Biochemist: The target is corrinoid adenosyltransferase from Bacillota.

Target sequence: MKITTKTGDQGSTDVRNQRLEKDHPLIGTLGLIDEVMASFIYAQANYPEKLDEFKDRVQELVLMSAIVAGYKTIDAFKQELITNLETTIDAVQHLDLDWYYPFNDVYRATLNVLRTQVRKMERSIIATFKETTDYPIIRIYVNRLSDYIFALMNKV

Starting minibinder sequence: PSDEEVEALIEQFLGLADLMFDALPDPDGSNDEPVVEFFALMLLTFLDNNGVDVDYEDEDFDAAREIGQEELEKWREKNQ

In silico complex, binder last:
Amino acid sequence: MKITTKTGDQGSTDVRNQRLEKDHPLIGTLGLIDEVMASFIYAQANYPEKLDEFKDRVQELVLMSAIVAGYKTIDAFKQELITNLETTIDAVQHLDLDWYYPFNDVYRATLNVLRTQVRKMERSIIATFKETTDYPIIRIYVNRLSDYIFALMNKV
Amino acid sequence: PSDEEVEALIEQFLGLADLMFDALPDPDGSNDEPVVEFFALMLLTFLDNNGVDVDYEDEDFDAAREIGQEELEKWREKNQ
């Protein structure tokens, strides 16, 4: 299969005002979600026994992407997705958590990179919602997602 | 990227096809178009992230849709 592009040479009618350009906020957000999914997969692949649940996170991000892009309705995004994250977050809330930079700790360093990428994705989604439909349940989910990763970094 | 590198990237993305279709419940199974169009958009986004110059709407989108339709049919055969 070959995707080639000599098509820009012809005077197309430009799909008019509906053309999705590379700088459209939605395209940028989908690109960040793709990057975050890749990082979840990278972490799972390196720590498959500890992070098998990341397979579920990737499926959740695919569904979120489809909703944000307008290809699925919001009622497919169940509250349970948030509650599952909160279970992990709540499990560590009673611990005295000392923050540290995880030098020499590849597992926690991998999770910390992912956490920062999730926060970047969150900002992009919020910005995209200003241009499209705002979905409060997705805002809550992505906010919890970085807390969930932080909780995993701090489990013993 | 060369044509060979683009084809390798497409094959890499297709490794996610089953996960993508599994994650997208379709309460109206009579219309594949939204699922196939979303697949196409995600494939183009992946290629863009990997340095391929893509056009999100014209011939590149149509080619990506055709790939998505083929992958959806494969997924359905496995899930019958």
């Amino acid at each position: 299969m070959k995707i080639t592009t000599k098509t820009g040479d012809q005077g197309s009618t430009d799909v008019r005002n509906q053309r999705l350009e590379k700088d459209h906020p939605l395209i940028g957000t989908l690109g960040l979600i793709d990057e975050v999914m890749a990082s979840f997969i990278y972490a799972q692949a390196n720590y498959p026994e500890k992070l098998d649940e990341f397979k579920d996170r990737v499926q959740e991000l695919v569904l979120m992407s489809a909703i944000v892009a307008g290809y699925k309705t919001i009622d497919a995004f169940k509250q349970e997705l948030i509650t599952n994250l909160e279970t992990t977050i709540d499990a560590v809330q009673h611990l005295d958590l000392d923050w540290y930079y995880p030098f020499n700790d590849v597992y926690r360093a991998t999770l910390n990179v992912l956490r920062t990428q999730v926060r970047k994705m969150e900002r992009s989604i919020i910005a995209t919602f200003k241009e499209t439909t705002d979905y409060p349940i997705i805002r809550i989910y992505v906010n919890r997602l970085s807390d969930y990763i932080f909780a995993l970094m701090n489990k013993v | 990227p060369s044509d060979e590198e683009v084809e390798a990237l497409i094959e890499q993305f297709l490794g996610l096809a089953d996960l993508m279709f599994d994650a997208l419940p379709d309460p109206d199974g009579s219309n594949d178009e939204p699922v196939v169009e979303f697949f196409a958009l995600m494939l183009l986004t992946f290629l863009d992230n990997n340095g391929v110059d893509v056009d999100y709407e014209d011939e590149d989108f149509d080619a990506a849709r055709e790939i998505g339709q083929e992958e959806l049919e494969k997924w359905r055969e496995k899930n019958q």

All structures and changes in binding here are computed, not measured.

What does Y56W do in the binder?

Structural biologist: It is predicted to be neutral. Y56, in a binder loop, rests against the target's L20, K22 and I27. Tryptophan keeps the last two and trades L20 for I3, so either aromatic ring seems to suit this patch. The starting design remains the current lead.

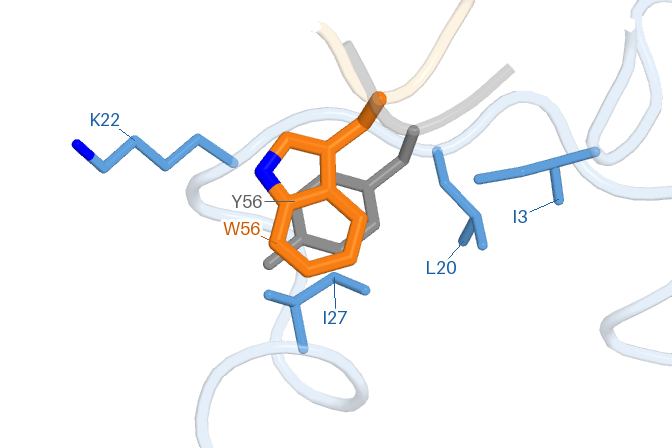
Y56W, with the old side chain gray, the new one orange, and target residues I3, L20, K22 and I27 blue. Here and below, any dashes link polar atoms that lie close in one sampled model; the description keeps to bonds found in a majority of the models.

Biochemist: What about D3E, in the first helix?

Structural biologist: No change in affinity is expected, and it is not kept. Neither acid holds a lasting contact with the target, and the replacement preserves the charge.

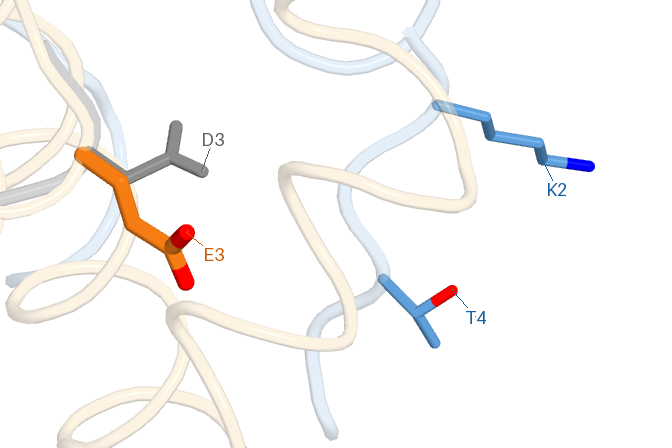
D3E near target residues K2 and T4.

Biochemist: How do D22I, L41G and D58G fare together?

Structural biologist: They are predicted to diminish binding sharply and are dropped. In the current lead, D22 grazes target Q59, L41 in the second helix leans on target L30, and loop residue D58 forms a salt bridge with target R19. The altered binder cannot be placed reliably. Glycine at 41 removes a hydrophobic side chain and may loosen the helix, but any of the three could contribute.

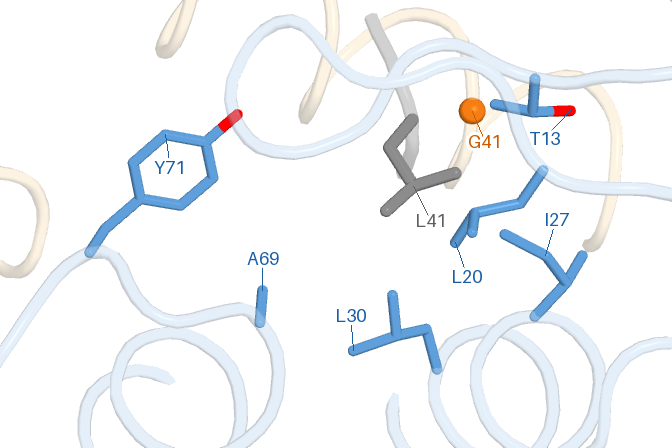
L41G among target residues including L20, I27, L30 and Y71.

Biochemist: And T45V, in the second helix?

Structural biologist: It is expected to enhance affinity, and this design becomes the current lead. Both side chains sit against target L30, which binder M42 now reaches too. Valine has a methyl where threonine has a hydroxyl, probably a better match for a nonpolar leucine.

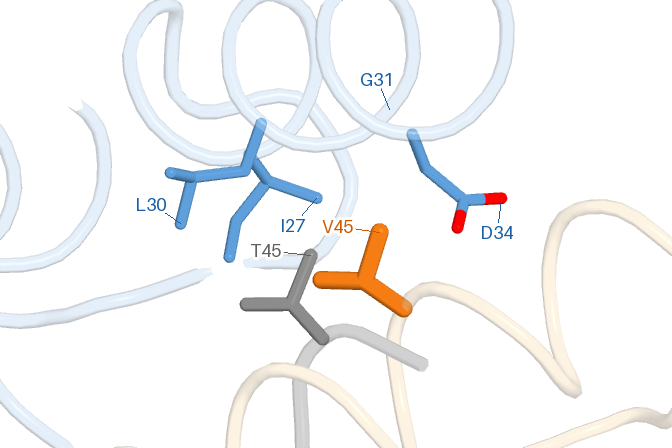
T45V beside target residues I27, L30, G31 and D34.

Biochemist: What happens with A23S, V35A and E57Q?

Structural biologist: The combination is neutral in silico and is not kept. Binder A23, in the first helix, nestles against target Q59 and V62, which serine only brushes. Position 35 makes no stable contact either way, while loop position 57 goes from glancing contacts to resting on target R19. Elsewhere, binder L24 loses target L63 but gains a backbone hydrogen bond to K72, so gains and losses may cancel.

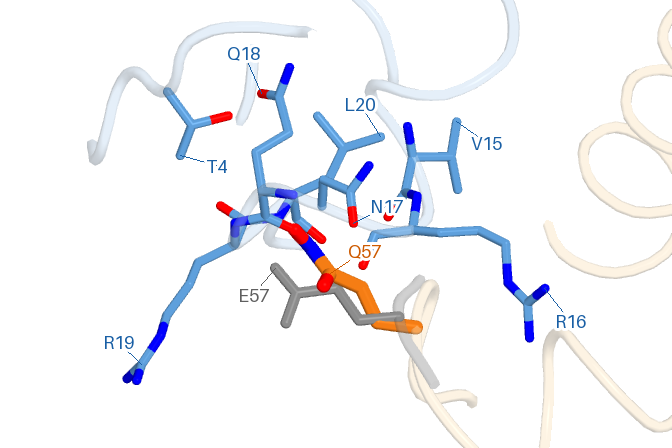
E57Q with target residues including R16, Q18, R19 and L20.

Biochemist: What about E37L, F38N and E57V?

Structural biologist: This design underperforms the current lead in silico. Binder F38, in the second helix, lies against target S65, A66 and Y71, and the smaller, polar asparagine loses S65. Leucine at 37 retains target Y71, and valine at 57 meets target Q18. Losing the aromatic ring is a plausible cause, though it is not isolated.

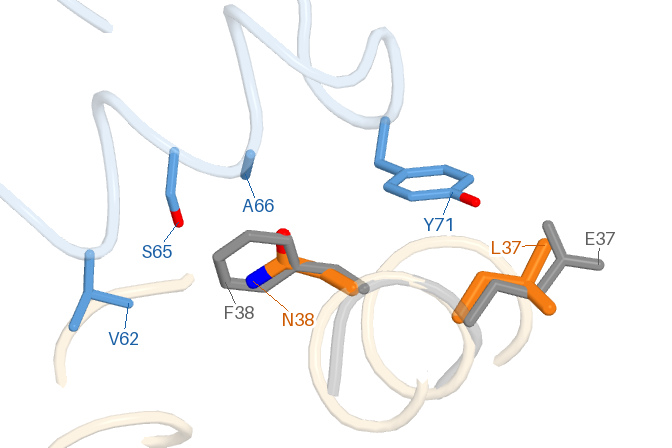
F38N and E37L near target V62, S65, A66 and Y71, with the old binder overlaid on the new pose.

Biochemist: And D58G alone?

Structural biologist: It is predicted to be neutral and is left out. In the current lead, D58 only skims target M1, so glycine gives up little. That points toward D22I or L41G in the earlier triple replacement, although D58 had a salt bridge to lose in that background.

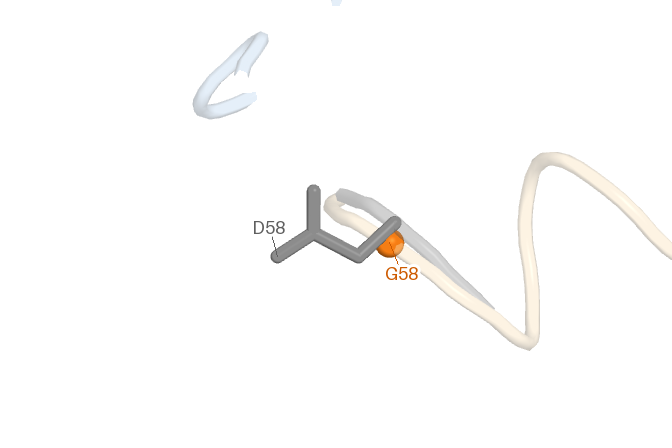
D58G, with the old binder overlaid on the new pose and no target residue close enough to draw.

Biochemist: What does Y56K do?

Structural biologist: It is expected to reduce affinity, so tyrosine stays. The ring covers target K22 and I27, whereas lysine finds no lasting partner and the binder settles differently. Since tryptophan is tolerated, this site probably favors a broad aromatic surface. A positive charge near target K22 may also be unwelcome.

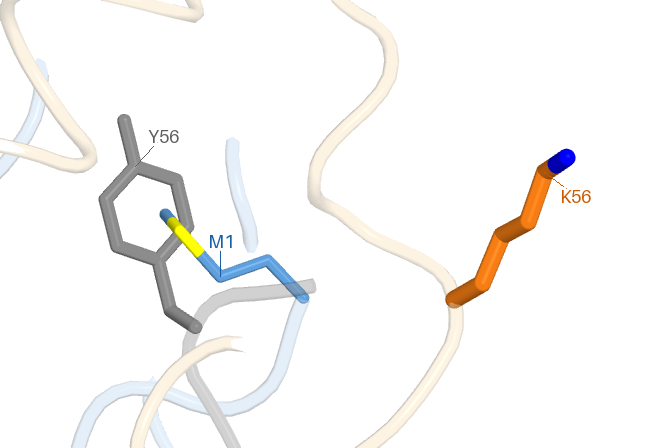
Y56K and target M1, with the old binder overlaid on the new pose.

Biochemist: How about F46Q, in the second helix?

Structural biologist: The replacement is predicted to be deleterious and is discarded. Phenylalanine and glutamine both make only marginal contact with target D34, so the contacts do not explain the loss.

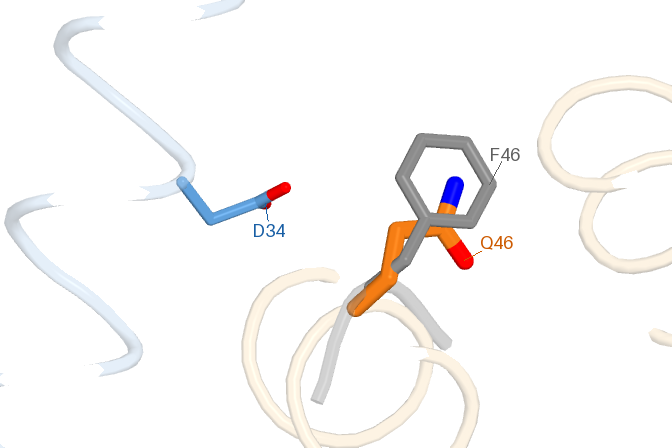
F46Q beside target residue D34.

Biochemist: And E57S, in the loop?

Structural biologist: Predicted binding is about the same, and the current lead stands. Glutamate brushes target K2, I3 and L20, while serine brushes G11 and T13. One set of faint contacts gives way to another.

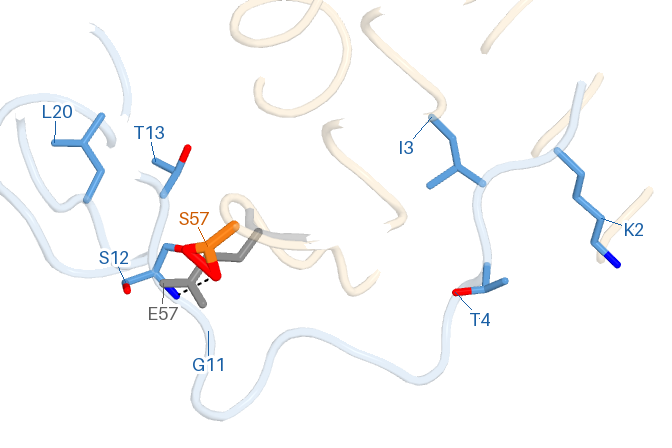
E57S with target residues including K2, I3, G11, T13 and L20.

Biochemist: What comes of F21L, P34A and E37D?

Structural biologist: Together they are predicted to boost binding, and all three enter the current lead. Locally, little changes: position 21 has no regular target partner, 34 still grazes target Y71, and 37 still rests on it. Elsewhere, binder L19 and L24 gain backbone hydrogen bonds to target Q59 and K72, respectively, and binder D26 forms a salt bridge with K72, although binder A23 loses target V62. The added polar links may explain the gain, but no single replacement can be credited.

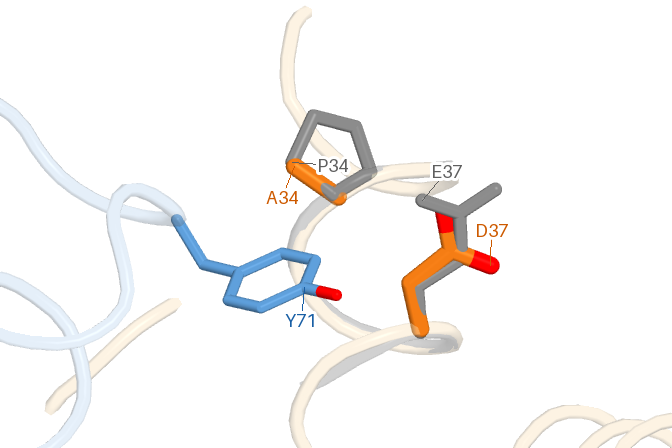
E37D and P34A beside target Y71, with the old binder overlaid on the new pose.

Biochemist: What about L16I, F46H and G68A?

Structural biologist: This design is predicted to be neutral and is not adopted. Histidine at 46 presses against target D34 and hydrogen-bonds to it, where phenylalanine hardly reaches. Position 16 stays in faint contact with target I41, and 68, in the third helix, engages nothing consistently. Binder L24 loses target L63, which might offset the new bond.

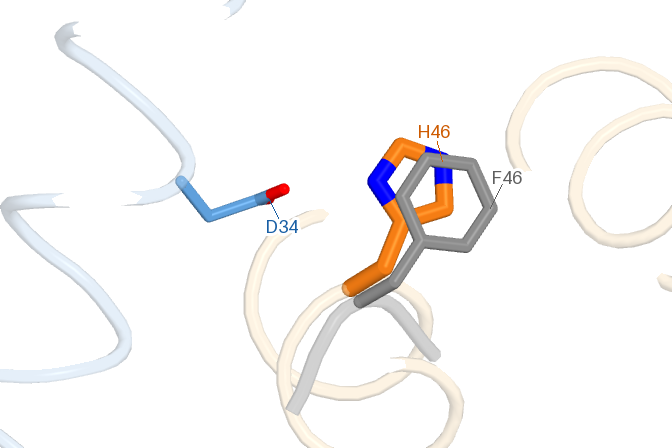
F46H beside target residue D34.

Biochemist: How do L24R, L41A and D55E fare?

Structural biologist: They are predicted to be strongly deleterious and are rejected. In the current lead, L24 lies against target V62 and L63, L41 meets target L30, and D55 has no regular partner. With the replacements, no dependable binding arrangement emerges. Arginine brings charge to a hydrophobic patch near target K72, and alanine shortens a nonpolar contact, so either could be responsible.

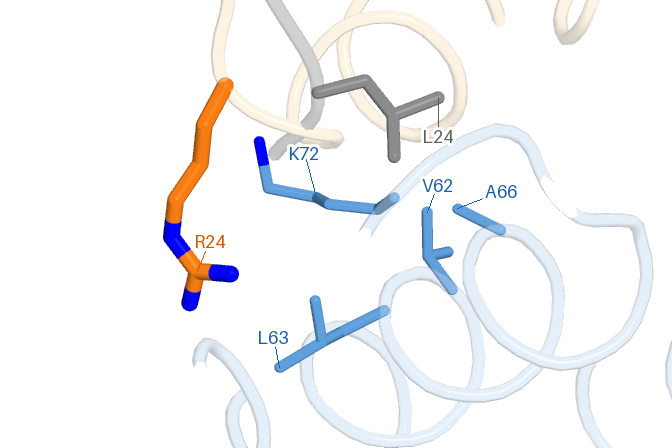
L24R among target residues V62, L63, A66 and K72.

Biochemist: And M20F, M42Q and I67Q?

Structural biologist: These are expected to reduce affinity, so none is kept. Phenylalanine at 20 preserves the contact with target V62, and glutamine at 67 picks up target M1. Glutamine at 42, however, largely gives up methionine's contact with target L30, and the binder repositions. A polar amide may suit that leucine poorly, though the effects cannot be separated.

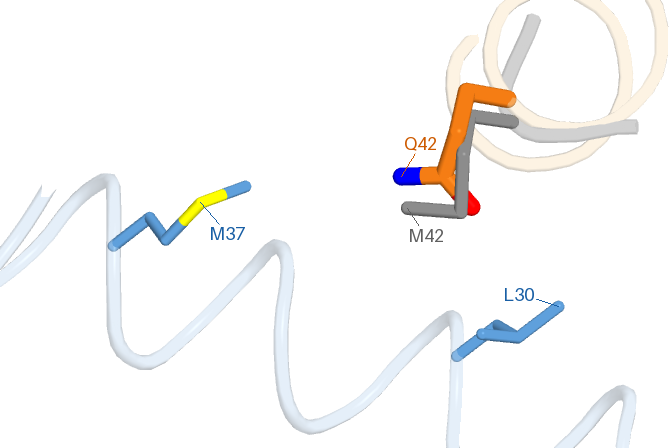
M42Q near target residues L30 and M37.

Biochemist: What does D60Y do in the third helix?

Structural biologist: It underperforms in silico and is set aside. Neither side chain engages the target consistently, so the effect appears indirect. Binder L19 and L24 lose their backbone hydrogen bonds to target Q59 and K72, and binder D26 loses its salt bridge. New contacts, including a backbone bond from binder P25 to target K72, apparently do not compensate.

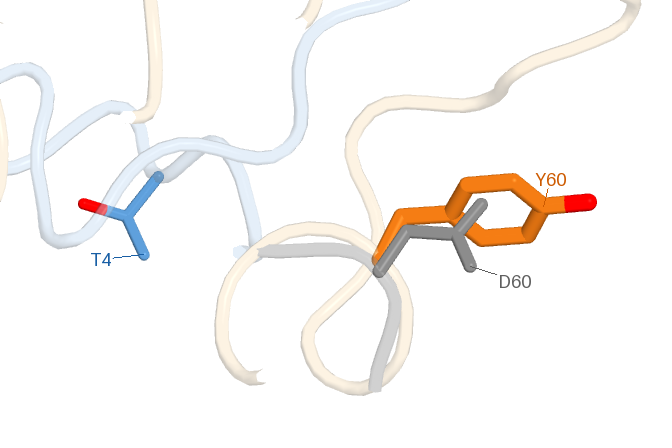
D60Y near target residue T4.

Biochemist: What happens with L9I, A17S and F46H?

Structural biologist: The combination is predicted to be beneficial and becomes the current lead. Positions 9 and 17, in the first helix, lack stable target contacts before and after. H46 again lies against target D34, where its ring can donate a hydrogen bond to the carboxylate. That is an attractive explanation, but the same bond appears in a neutral design, so the accompanying replacements probably matter in one case or both.

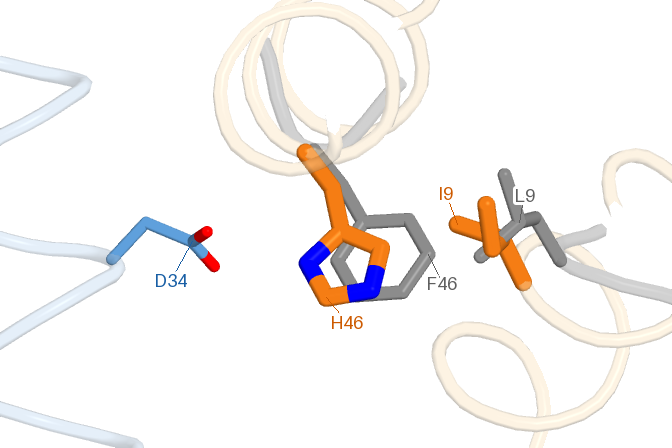
F46H and L9I, with target residue D34.

Biochemist: And P25V, in the loop after the first helix?

Structural biologist: It outperforms the current lead in silico and is carried forward. Proline only grazes target K72, and valine has no persistent partner, so the contacts do not account for the gain. Removing proline's backbone constraint might help the loop settle, but that is conjecture.

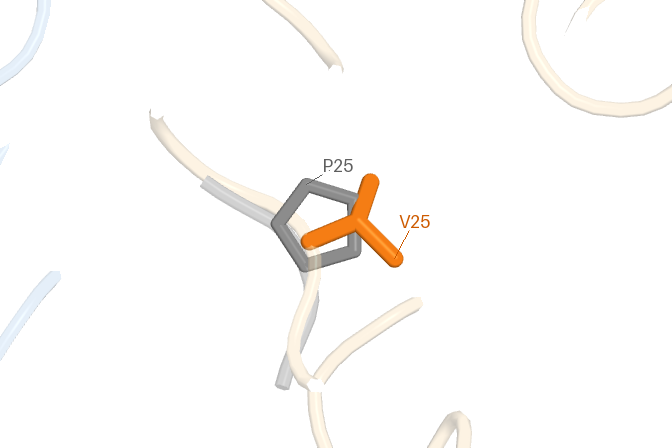
P25V, with no target residue close enough to draw.

Biochemist: What about F38Y, L41F and V45G?

Structural biologist: They are predicted to diminish binding greatly and are dropped. Tyrosine at 38 adds a hydrogen bond to target S65 but loses A69. Position 41 moves from target L30 and Y71 to V15, L20 and I27, while glycine at 45 also abandons L30. Uncovering that leucine and putting glycine in a helix are likely costs, though neither is isolated.

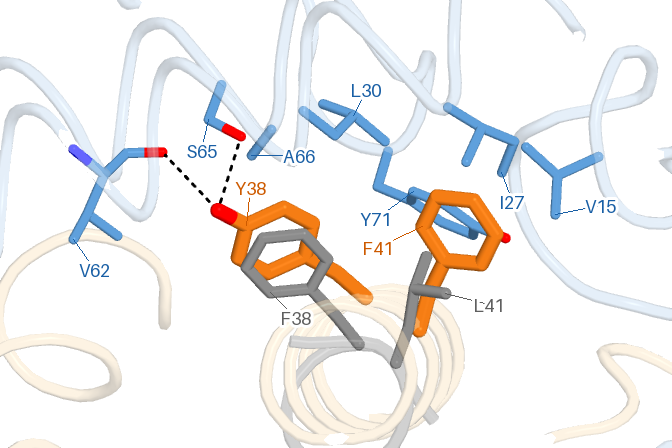
F38Y and L41F among target residues including V15, I27, L30, S65 and Y71.

Biochemist: How do V45I, H46Y and E57S fare?

Structural biologist: This design is expected to reduce affinity, so the current lead stands. Isoleucine at 45 keeps target L30 and adds I27, but tyrosine at 46 loses the hydrogen bond to target D34. In the current lead, E57 rests on target R19 and hydrogen-bonds to the backbone of target L20. Serine does neither, and the binder changes position. The lost bonds may matter, although E57S alone is neutral in an earlier background that lacks its bond.

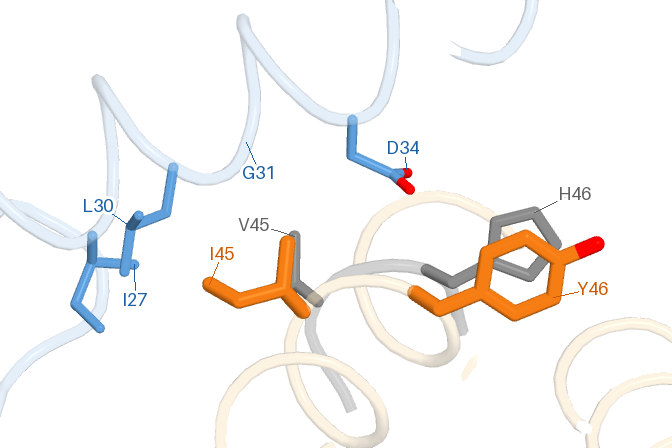
V45I and H46Y beside target residues I27, L30, G31 and D34.

Biochemist: Which design is best overall?

Structural biologist: The one carrying L9I, A17S, F21L, P25V, P34A, E37D, T45V and F46H. It far outperforms the starting design in silico, and its interface is predicted with confidence.

Final sequence: PSDEEVEAIIEQFLGLSDLMLDALVDPDGSNDEAVVDFFALMLLVHLDNNGVDVDYEDEDFDAAREIGQEELEKWREKNQ

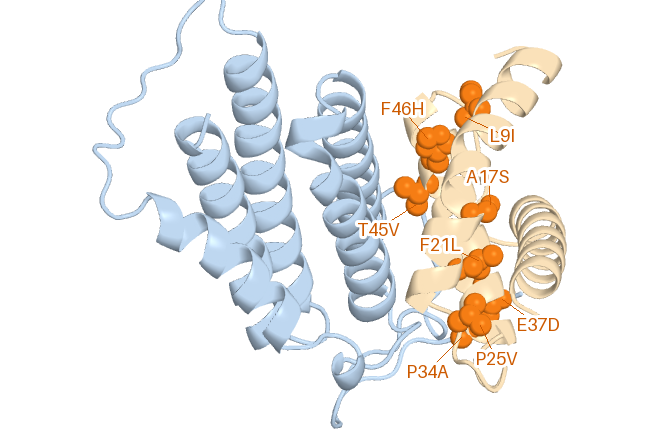
The whole final complex, with the target pale blue, the binder pale orange, and side chains that differ from the start as orange spheres.

Biochemist: What does this target want from a binder?

Structural biologist: The predictions favor nonpolar side chains over two helical patches. Binder L41, M42 and V45 cover target L30, and the preference for valine over threonine at 45 is shown by a single replacement. Binder L19, M20, A23 and L24 line target V58, Q59, V62 and L63, while the ring of binder F38 spans target S65, A66, A69 and Y71.

Around these patches, they favor an aromatic residue at binder 56, against target L20, K22 and I27, along with matched polar partners. Binder H46 and N49 hydrogen-bond to target D34, the binder acids D26 and D53 pair with target K72 and K22, and the binder backbone bonds to target Q59 and K72.

They disfavor lysine at binder 56, glutamine at 46 and tyrosine at 60. On the less certain evidence of combined replacements, they also argue against shrinking 41 or 45, or placing charged or small polar side chains at 24, 38 or 42.